# Fitting a minibinder to a HigA family antitoxin

This site on a HigA family addiction module antitoxin, from an unclassified Pseudomonas, posed a mixed chemical problem. Glutamates and arginines lay beside nonpolar side chains, so a binder had to cover greasy surface while leaving the charges either paired or in water. An 85-residue minibinder met the site mainly with its first and fourth helices.

Target sequence: MSSTQRVDQGLPQNGMPYIHPGEVLREEFMVPAALGPKDLADILGVSEQLIADVVEERCGVTPDLAQHLAGVLKTSADFWNRLQSTYEERKASTGGEASSDGSSGSGA

Starting binder: QEEEEEEEERMRRKRREYWKRLLKRGKNPKRYVELVKARKKGEKAAKAYLKSLSKDEQLYLKTLLILSDYNPELGEVAYEVVAAQ

Folding the sequences together gives this model.
């Protein structure tokens, strides 16, 4: 609860733009299906606030959320985990972004 | 049922609109088209193309590749975006 806003705004910063997994969830899955955060949260069995935070790019997709999404959206969980991992790598490579609390050991 | 077909078409159109915006936002959609071309030759060619780019570019295109593995139409949309330029 300590970090209030550590969101890269998604704006181009003299380089390639960022693609947050929440953007993909919102634009590729929710908007086309006319699903709001409450609708998707109810289907997934997770909190509405969690979905809202993800699609507004305030937090990432965790492995647990990835498994819920795969059960409903006909993706693999690996699809979401790869999007999240690539986003995190991208932020780290563009310099100075604070680390998000993902797994720091890449054992999986 | 006609409503199911219209819904699928509407969803597909909205996804394609998103992909067009995403590709245009990337500054150089031609790089993704080159990746798609390399992929038609095989995964080894696609990997070689990615390795020829900077790490920042590799990671961006890797994300687009993840999306296109899920929905291959993204590659077709990329051709359309480049051809319209």
């Amino acid at each position: 609860m300590s970090s209030t806003q550590r969101v890269d705004q998604g704006l181009p910063q003299n380089g390639m733009p960022y693609i947050h997994p929440g953007e993909v969830l919102r634009e590729e899955f929710m908007v086309p299906a006319a699903l709001g955060p409450k609708d998707l949260a109810d289907i997934l069995g997770v909190s509405e606030q969690l979905i809202a935070d993800v699609v507004e790019e305030r937090c990432g997709v965790t492995p647990d959320l990835a498994q819920h999404l795969a059960g409903v959206l006909k993706t693999s969980a690996d699809f979401w985990n790869r999007l999240q991992s690539t986003y995190e790598e991208r932020k780290a490579s563009t310099g100075g972004e604070a680390s998000s609390d993902g797994s720091s050991g890449s054992g999986a | 049922q006609e409503e199911e077909e219209e819904e699928e078409e509407r969803m597909r159109r909205k996804r394609r609109e998103y992909w067009k915006r995403l590709l245009k936002r990337g500054k150089n959609p031609k790089r993704y088209v080159e990746l798609v071309k390399a992929r038609k030759k095989g995964e080894k060619a696609a990997k070689a193309y990615l390795k020829s780019l900077s790490k920042d570019e590799q990671l961006y295109l890797k994300t687009l590749l993840i999306l296109s593995d899920y929905n291959p139409e993204l590659g077709e949309v990329a051709y359309e975006v480049v051809a319209a330029q």

Every structure and binding effect described here was predicted by computation, not measured. Each step applied several swaps to the best design so far and was compared with it, so explanations involving a single swap are inferences.

## Helix 4 and the target's N-terminal loop

Step 1, p.Lys14Asn + p.Asp56Ile + p.Tyr60His + p.Tyr70Asn, was computed to be strongly unfavorable. The variant could not be placed reliably on the target. In the starting design, binder Asp56 formed a salt bridge with target Arg90, which isoleucine cannot do. Binder Tyr60 covered target Met16, Pro17 and Ile19, and binder Tyr70 lay against target Phe29, Thr75 and Phe79. Smaller, more polar residues may have suited these largely nonpolar patches poorly.

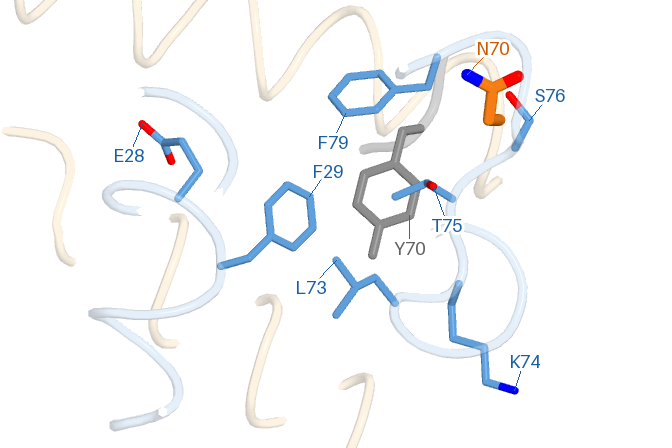
The p.Tyr70Asn swap, with the old side chain gray, the new one orange, and target residues including Phe29, Thr75 and Phe79 blue. Each close-up shows one of several predicted models, with close polar atoms joined by dashes; the discussion ignores those that don't recur across predictions.

In step 2, p.Lys14Arg + p.Arg25Glu + p.Tyr60Glu + p.Leu64Ile was also computed to be strongly unfavorable. Binder Arg14 kept the contacts with target Val31 and Pro32, but reversing the charge at binder position 25 removed a salt bridge to target Glu23 and a hydrogen bond to the backbone of target Tyr18. Binder Glu60 abandoned the patch its predecessor had covered and rested on target Arg90. The new acids were the likeliest causes.

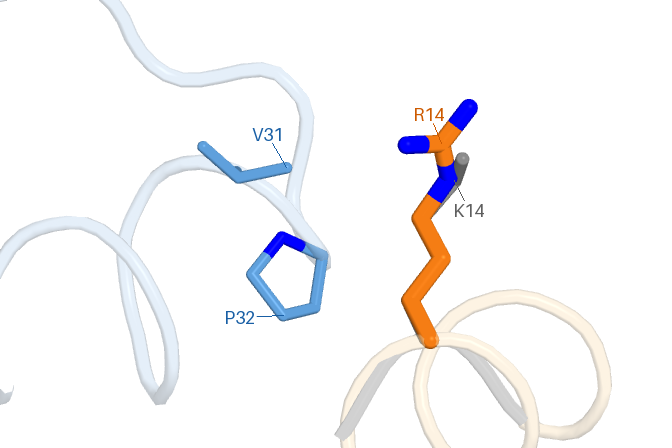
The p.Lys14Arg swap beside target Val31 and Pro32.

Step 3, p.Lys27Ser + p.Tyr60Phe, was computed to be about neutral, and the starting design was retained. Binder Phe60 still covered target Pro17 and Ile19, though no longer Met16, and binder Ser27 gave up only glancing contact with target Asn14 and Gly15. The ring at position 60 appeared to matter more than its hydroxyl.

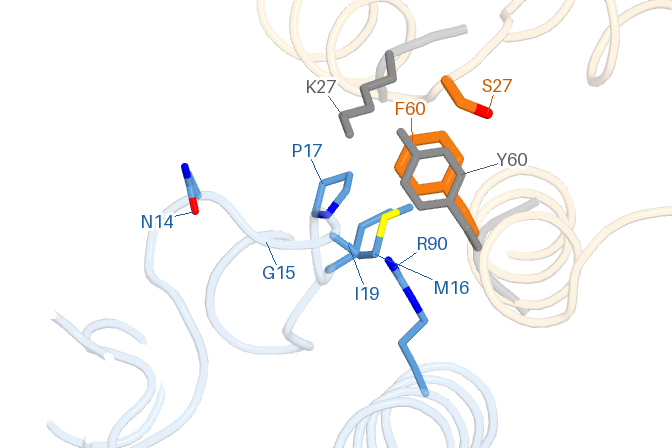
The p.Tyr60Phe and p.Lys27Ser swaps near target Asn14, Gly15, Met16, Pro17 and Ile19.

## Helix 4 and the target's helices

For step 4, p.Leu59Phe + p.Tyr70His, the effect was computed to be favorable, and both swaps were carried forward. Binder Phe59 kept leucine's contacts with target Thr86, Glu89 and Arg90 and also reached Ser93. Binder His70 touched the same residues as the tyrosine had. A broad ring can lie across the carbon-rich parts of polar side chains, so Phe59 plausibly helped, although it was not tested alone.

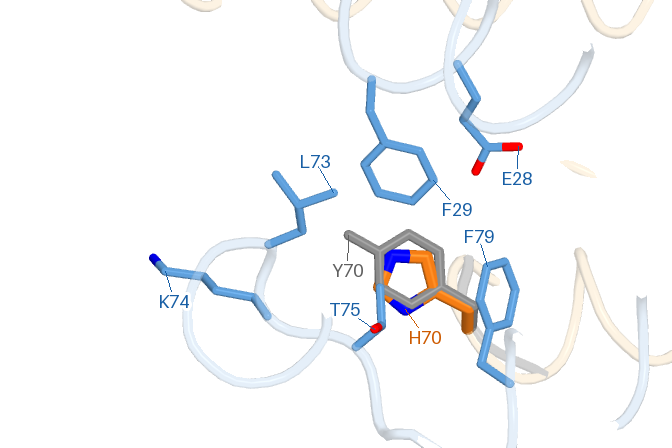
The p.Tyr70His swap against target Phe29, Thr75 and Phe79.

Step 5 introduced p.Arg25Glu + p.Asp56Thr + p.Ile66Val + p.Leu67Phe and was computed to be strongly unfavorable. No dependable bound arrangement emerged. The swaps removed the charged partners of target Glu23 and Arg90 and reshaped the aliphatic pair resting on target Phe79 and Leu83. Either change could have been costly.

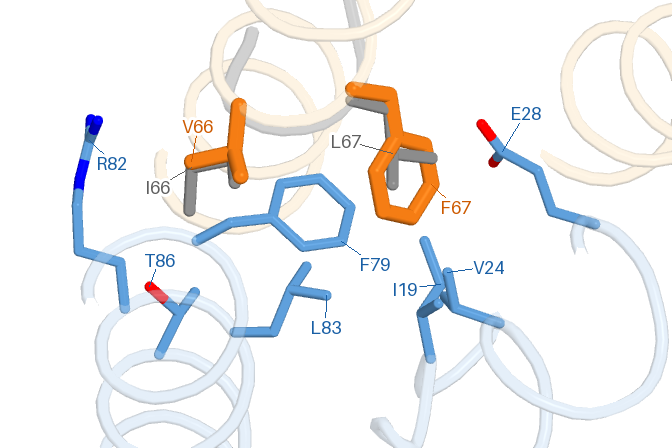
The p.Leu67Phe and p.Ile66Val swaps, laid onto the earlier design's pose, near target Val24, Phe79, Arg82 and Leu83.

The pair in step 6, p.Phe59Ala + p.Leu67Arg, was computed to be highly unfavorable. Binder Ala59 reached only target Arg90. Binder Arg67 gained a salt bridge to target Glu28, but sat among target Val24, Phe79 and Leu83. Lost packing and a charge in nonpolar surroundings probably outweighed the new pairing.

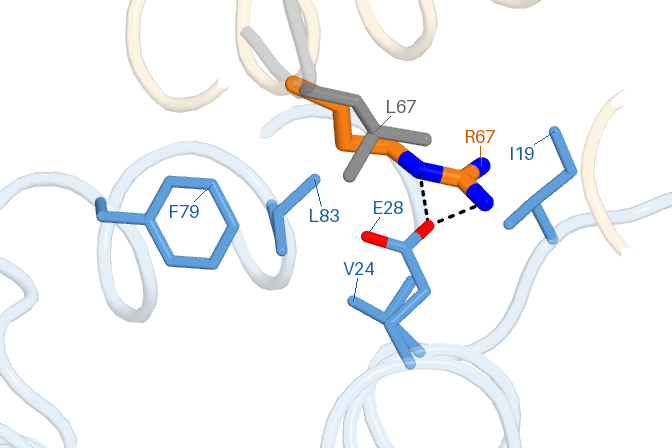
The p.Leu67Arg swap among target Val24, Glu28, Phe79 and Leu83.

Step 7, p.Arg21Tyr + p.Leu22Phe + p.Ser54Pro + p.Phe59Tyr, was computed to be unfavorable. Binder Phe22 and Tyr59 preserved their predecessors' contacts, and loop position 54 had no lasting contact before or after. The visible loss was the salt bridge from binder Arg21 to target Glu27, which tyrosine did not replace.

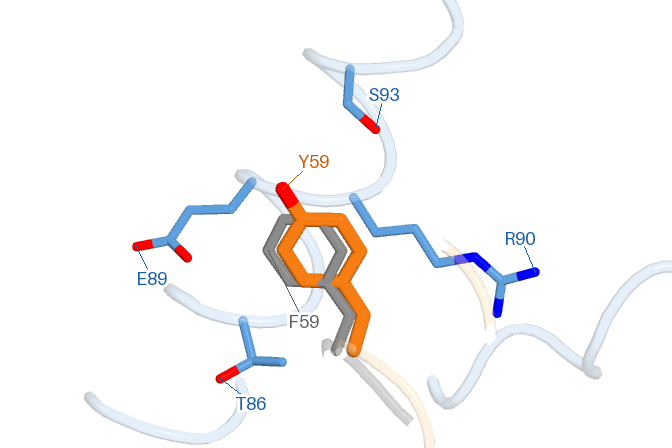
The p.Phe59Tyr swap over target Thr86, Glu89, Arg90 and Ser93.

In step 8, p.Arg21Tyr + p.Arg25Gly + p.Ser54Tyr + p.Asp56Ile was computed to be strongly unfavorable, and the binder's placement became uncertain. Target Glu27, Glu23 and Arg90 were all deprived of their salt-bridge partners. Glycine may also have loosened the end of binder helix 1.

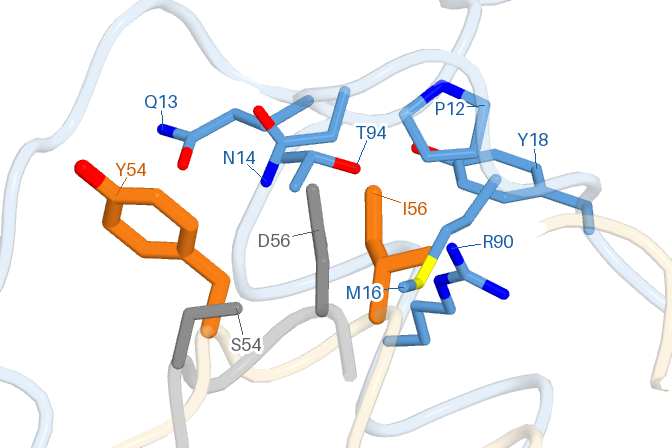
The p.Asp56Ile and p.Ser54Tyr swaps, laid onto the earlier design's pose, near target Met16, Arg90 and Thr94.

Step 9 combined p.Leu22Ala + p.Arg25Tyr + p.Phe59Tyr + p.Leu67Ile, a set computed to be very unfavorable. Binder position 22 lost target Ile19, position 25 its salt bridge to target Glu23, position 59 target Ser93, and position 67 target Phe79. The unchanged binder Lys14 and Arg15 also came away from target Pro32, suggesting that the disturbance spread along helix 1.

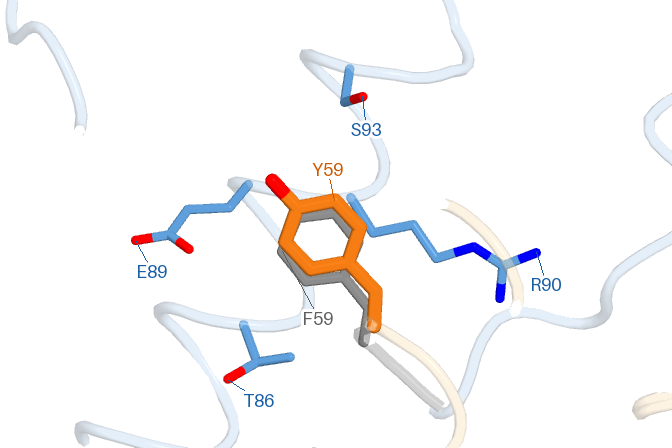
The p.Phe59Tyr swap with target Thr86, Glu89, Arg90 and Ser93.

## The ends of the helix 1 contact face

Step 10, p.Met11Glu + p.Lys14Leu + p.Trp19Tyr + p.Gly26Ser, was computed to be favorable and became the best design so far. Binder Glu11 and Leu14 still lay on target Pro32, although contact with target Ala33 was lost. Binder Tyr19 donated a hydrogen bond to target Glu28, as tryptophan had, and binder Ser26 only grazed target Met16. These contacts did not explain the gain.

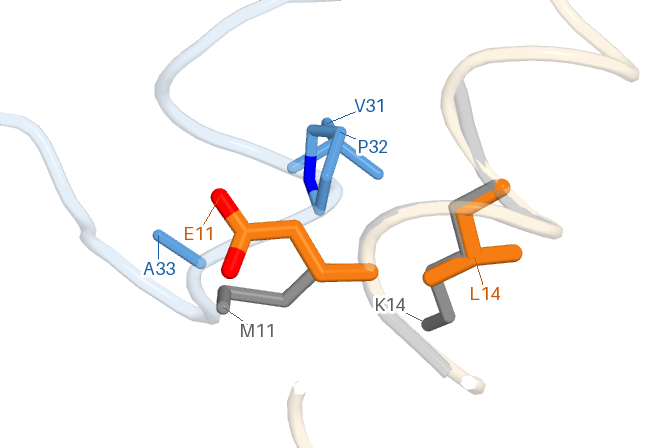
The p.Met11Glu and p.Lys14Leu swaps beside target Val31, Pro32 and Ala33.

With p.Arg25Lys + p.Phe59Tyr, step 11 was computed to be roughly neutral and was not adopted. Binder Tyr59 no longer reached target Ser93. Binder Lys25 stayed on target Pro17 but lost the bonds to target Glu23 and the target Tyr18 backbone. A positive charge nearby may therefore have been enough, without arginine's exact geometry.

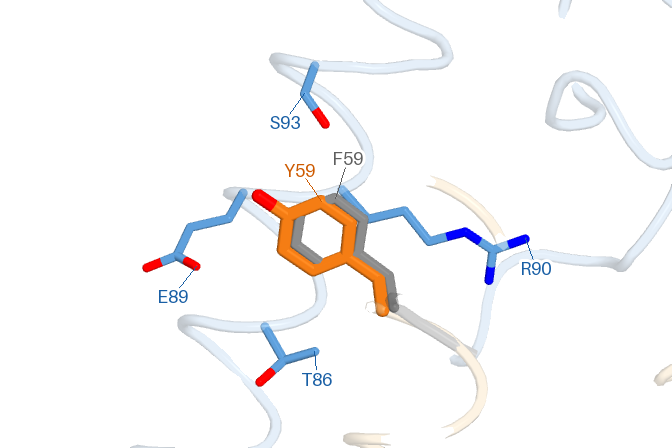
The p.Phe59Tyr swap near target Thr86, Glu89, Arg90 and Ser93.

Step 12, p.Leu22Ala + p.Ser26Asp + p.Phe59Ile + p.Leu67Lys, was computed to be strongly unfavorable. The modelled complex was too uncertain to give new contacts. Possible causes included less cover for target Ile19, loss of the ring at binder position 59, and a lysine where leucine had met target Val24, Phe79 and Leu83.

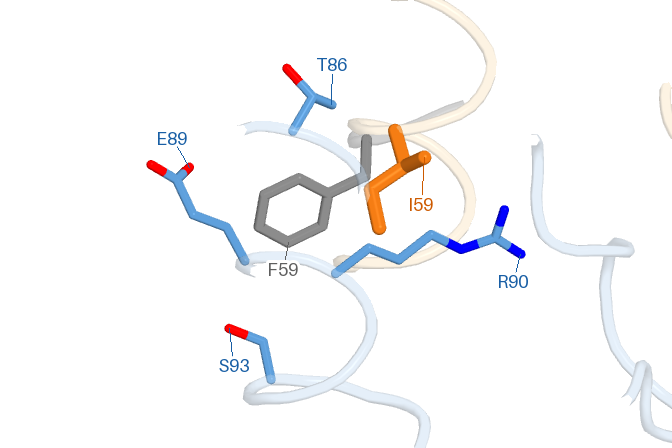
The p.Phe59Ile swap, laid onto the earlier design's pose, over target Thr86, Glu89, Arg90 and Ser93.

## The target's acidic helix and its surroundings

In step 13, p.Tyr18His + p.Leu64Ile was computed to be unfavorable. Binder His18 kept the hydrogen bond to target Glu23 and added another to Glu28, while binder position 64 remained marginal. However, hydrogen bonds from binder Tyr19 to target Glu28 and from binder Asp56 to target Thr94 disappeared. The smaller ring may have taken over its neighbour's partner while covering less surface.

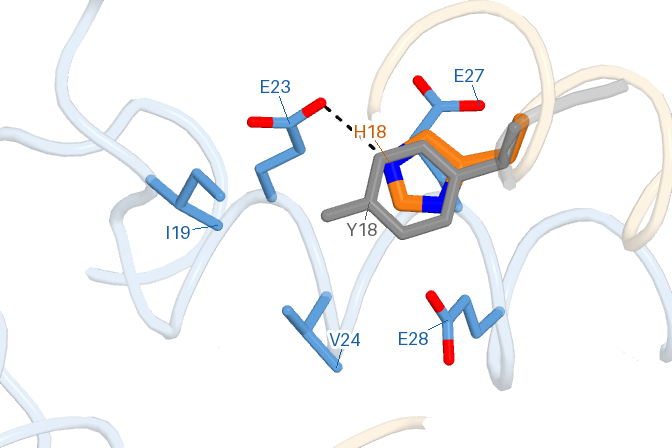
The p.Tyr18His swap facing target Glu23, Val24, Glu27 and Glu28.

Step 14, p.Glu11Arg + p.Tyr18Arg, was computed to be strongly unfavorable. Binder Arg18 formed salt bridges with target Glu23 and Glu28, and binder Arg11 hydrogen-bonded to the backbone of target Pro32. Meanwhile binder Arg21 lost its bridge to target Glu27, and binder Asp56 its hydrogen bond to target Thr94. Crowding more positive charge onto an arginine-rich helix, at the expense of a ring, may have cost more than the new pairs returned.

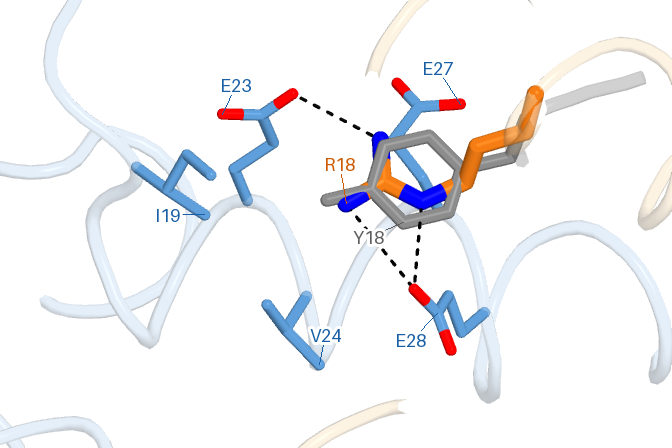
The p.Tyr18Arg swap facing target Glu23, Val24, Glu27 and Glu28.

The swaps of step 15, p.Leu22Thr + p.Glu57Trp + p.Tyr60Val + p.Leu67Trp, were computed to be highly unfavorable and left the binding mode unresolved. Threonine and valine are short, beta-branched residues that suit helices poorly, and both replaced side chains covering target Ile19. Tryptophan may also have been too bulky for the space by target Val24, Phe79 and Leu83.

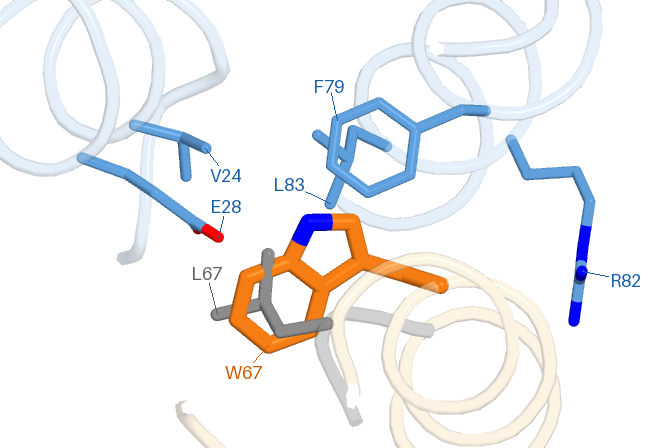
The p.Leu67Trp swap, laid onto the earlier design's pose, among target Val24, Phe79 and Leu83.

Step 16, p.Tyr18Phe + p.Leu61Phe + p.His70Tyr + p.Gly75Asp, was computed to be favorable, and all four swaps were kept. Binder Phe18 gave up the hydrogen bond to target Glu23 but added packing on target Val24. The restored binder Tyr70 reached target Glu28, with which binder Arg15 gained a salt bridge and a backbone hydrogen bond, while binder Leu67 lost target Leu83. A closer fit around target Val24 and Glu28 was a plausible cause. Binder Phe61 and Asp75 made no persistent target contact but could have acted through the fold.

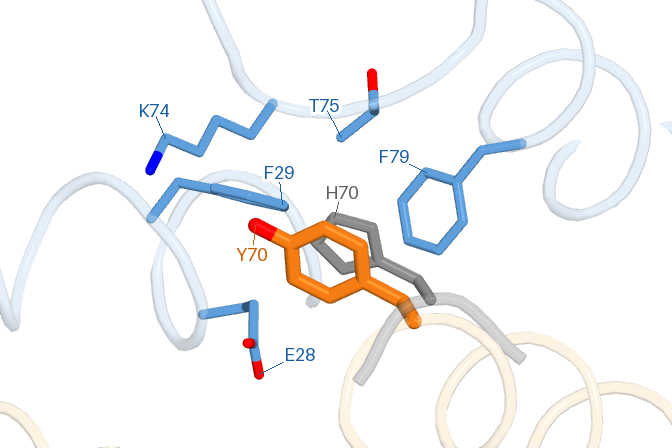
The p.His70Tyr swap against target Glu28, Phe29, Thr75 and Phe79.

For step 17, p.Phe18Pro + p.Arg25Phe + p.Asp56Pro + p.Thr63Val, the result was computed to be strongly unfavorable, with no trustworthy placement of the binder. Target Glu23 and Arg90 again lacked their charged partners. Proline has no backbone amide hydrogen and probably distorted helix 1 at binder position 18.

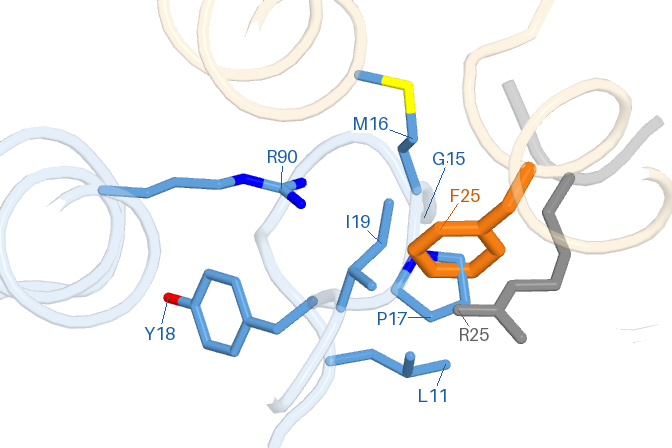
The p.Arg25Phe swap, laid onto the earlier design's pose, near target Met16, Pro17, Tyr18 and Ile19.

Step 18, p.Phe18Pro + p.Phe59Tyr, was likewise computed to be strongly unfavorable. Binder Pro18 touched only target Glu27, and the earlier polar bonds from binder Arg15 and Tyr19 to target Glu28 were lost. A new hydrogen bond from the binder Tyr19 backbone to that glutamate and a salt bridge from binder Asp69 to target Arg82 did not compensate. Since binder Tyr59 kept its contacts and had appeared in a neutral step, proline was the likelier cause.

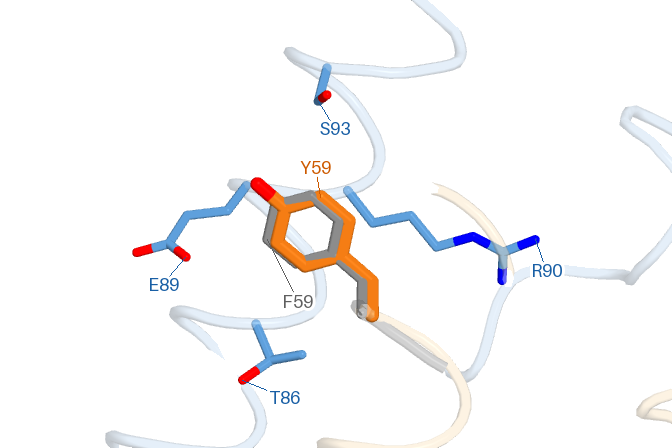
The p.Phe59Tyr swap beside target Thr86, Glu89, Arg90 and Ser93.

## The whole interface

The best design overall came from step 16 and accumulated the swaps of steps 4, 10 and 16, with binder position 70 returning to tyrosine. It was computed to be far more favorable than the start, and its interface was predicted with confidence.

Final binder: QEEEEEEEERERRLRREFYKRLLKRSKNPKRYVELVKARKKGEKAAKAYLKSLSKDEQFYFKTLLILSDYNPELDEVAYEVVAAQ

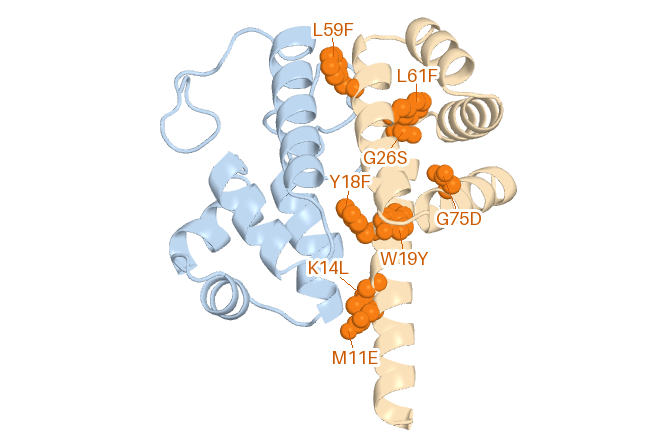
The final complex, with the target pale blue, the binder pale orange, and side chains that differ from the start as orange spheres.

The predictions favored a binder that laid rings across this site. These were phenylalanine at binder position 18, against target Val24 and its neighbouring glutamates, phenylalanine or perhaps tyrosine at 59, tyrosine or phenylalanine at 60, and tyrosine or histidine at 70. Between them, medium-sized aliphatic residues filled the nonpolar patches, with binder Leu22 on target Ile19 and binder Ile66 and Leu67 around target Phe79.

Around that packing, the favored design paired binder Arg15 and Tyr19 with target Glu28, binder Arg21 with target Glu27, and binder Asp56 with target Arg90. It also kept a positive residue at binder position 25, near target Glu23.

Although no swap was tested alone, the predictions argued against proline or arginine at binder position 18, small side chains at 22, 59 or 60, an acid at 25 or 60, charge or extra bulk at 67, and removal of the charges at 21, 25 and 56. They favored keeping the nonpolar packing over trading it for additional salt bridges.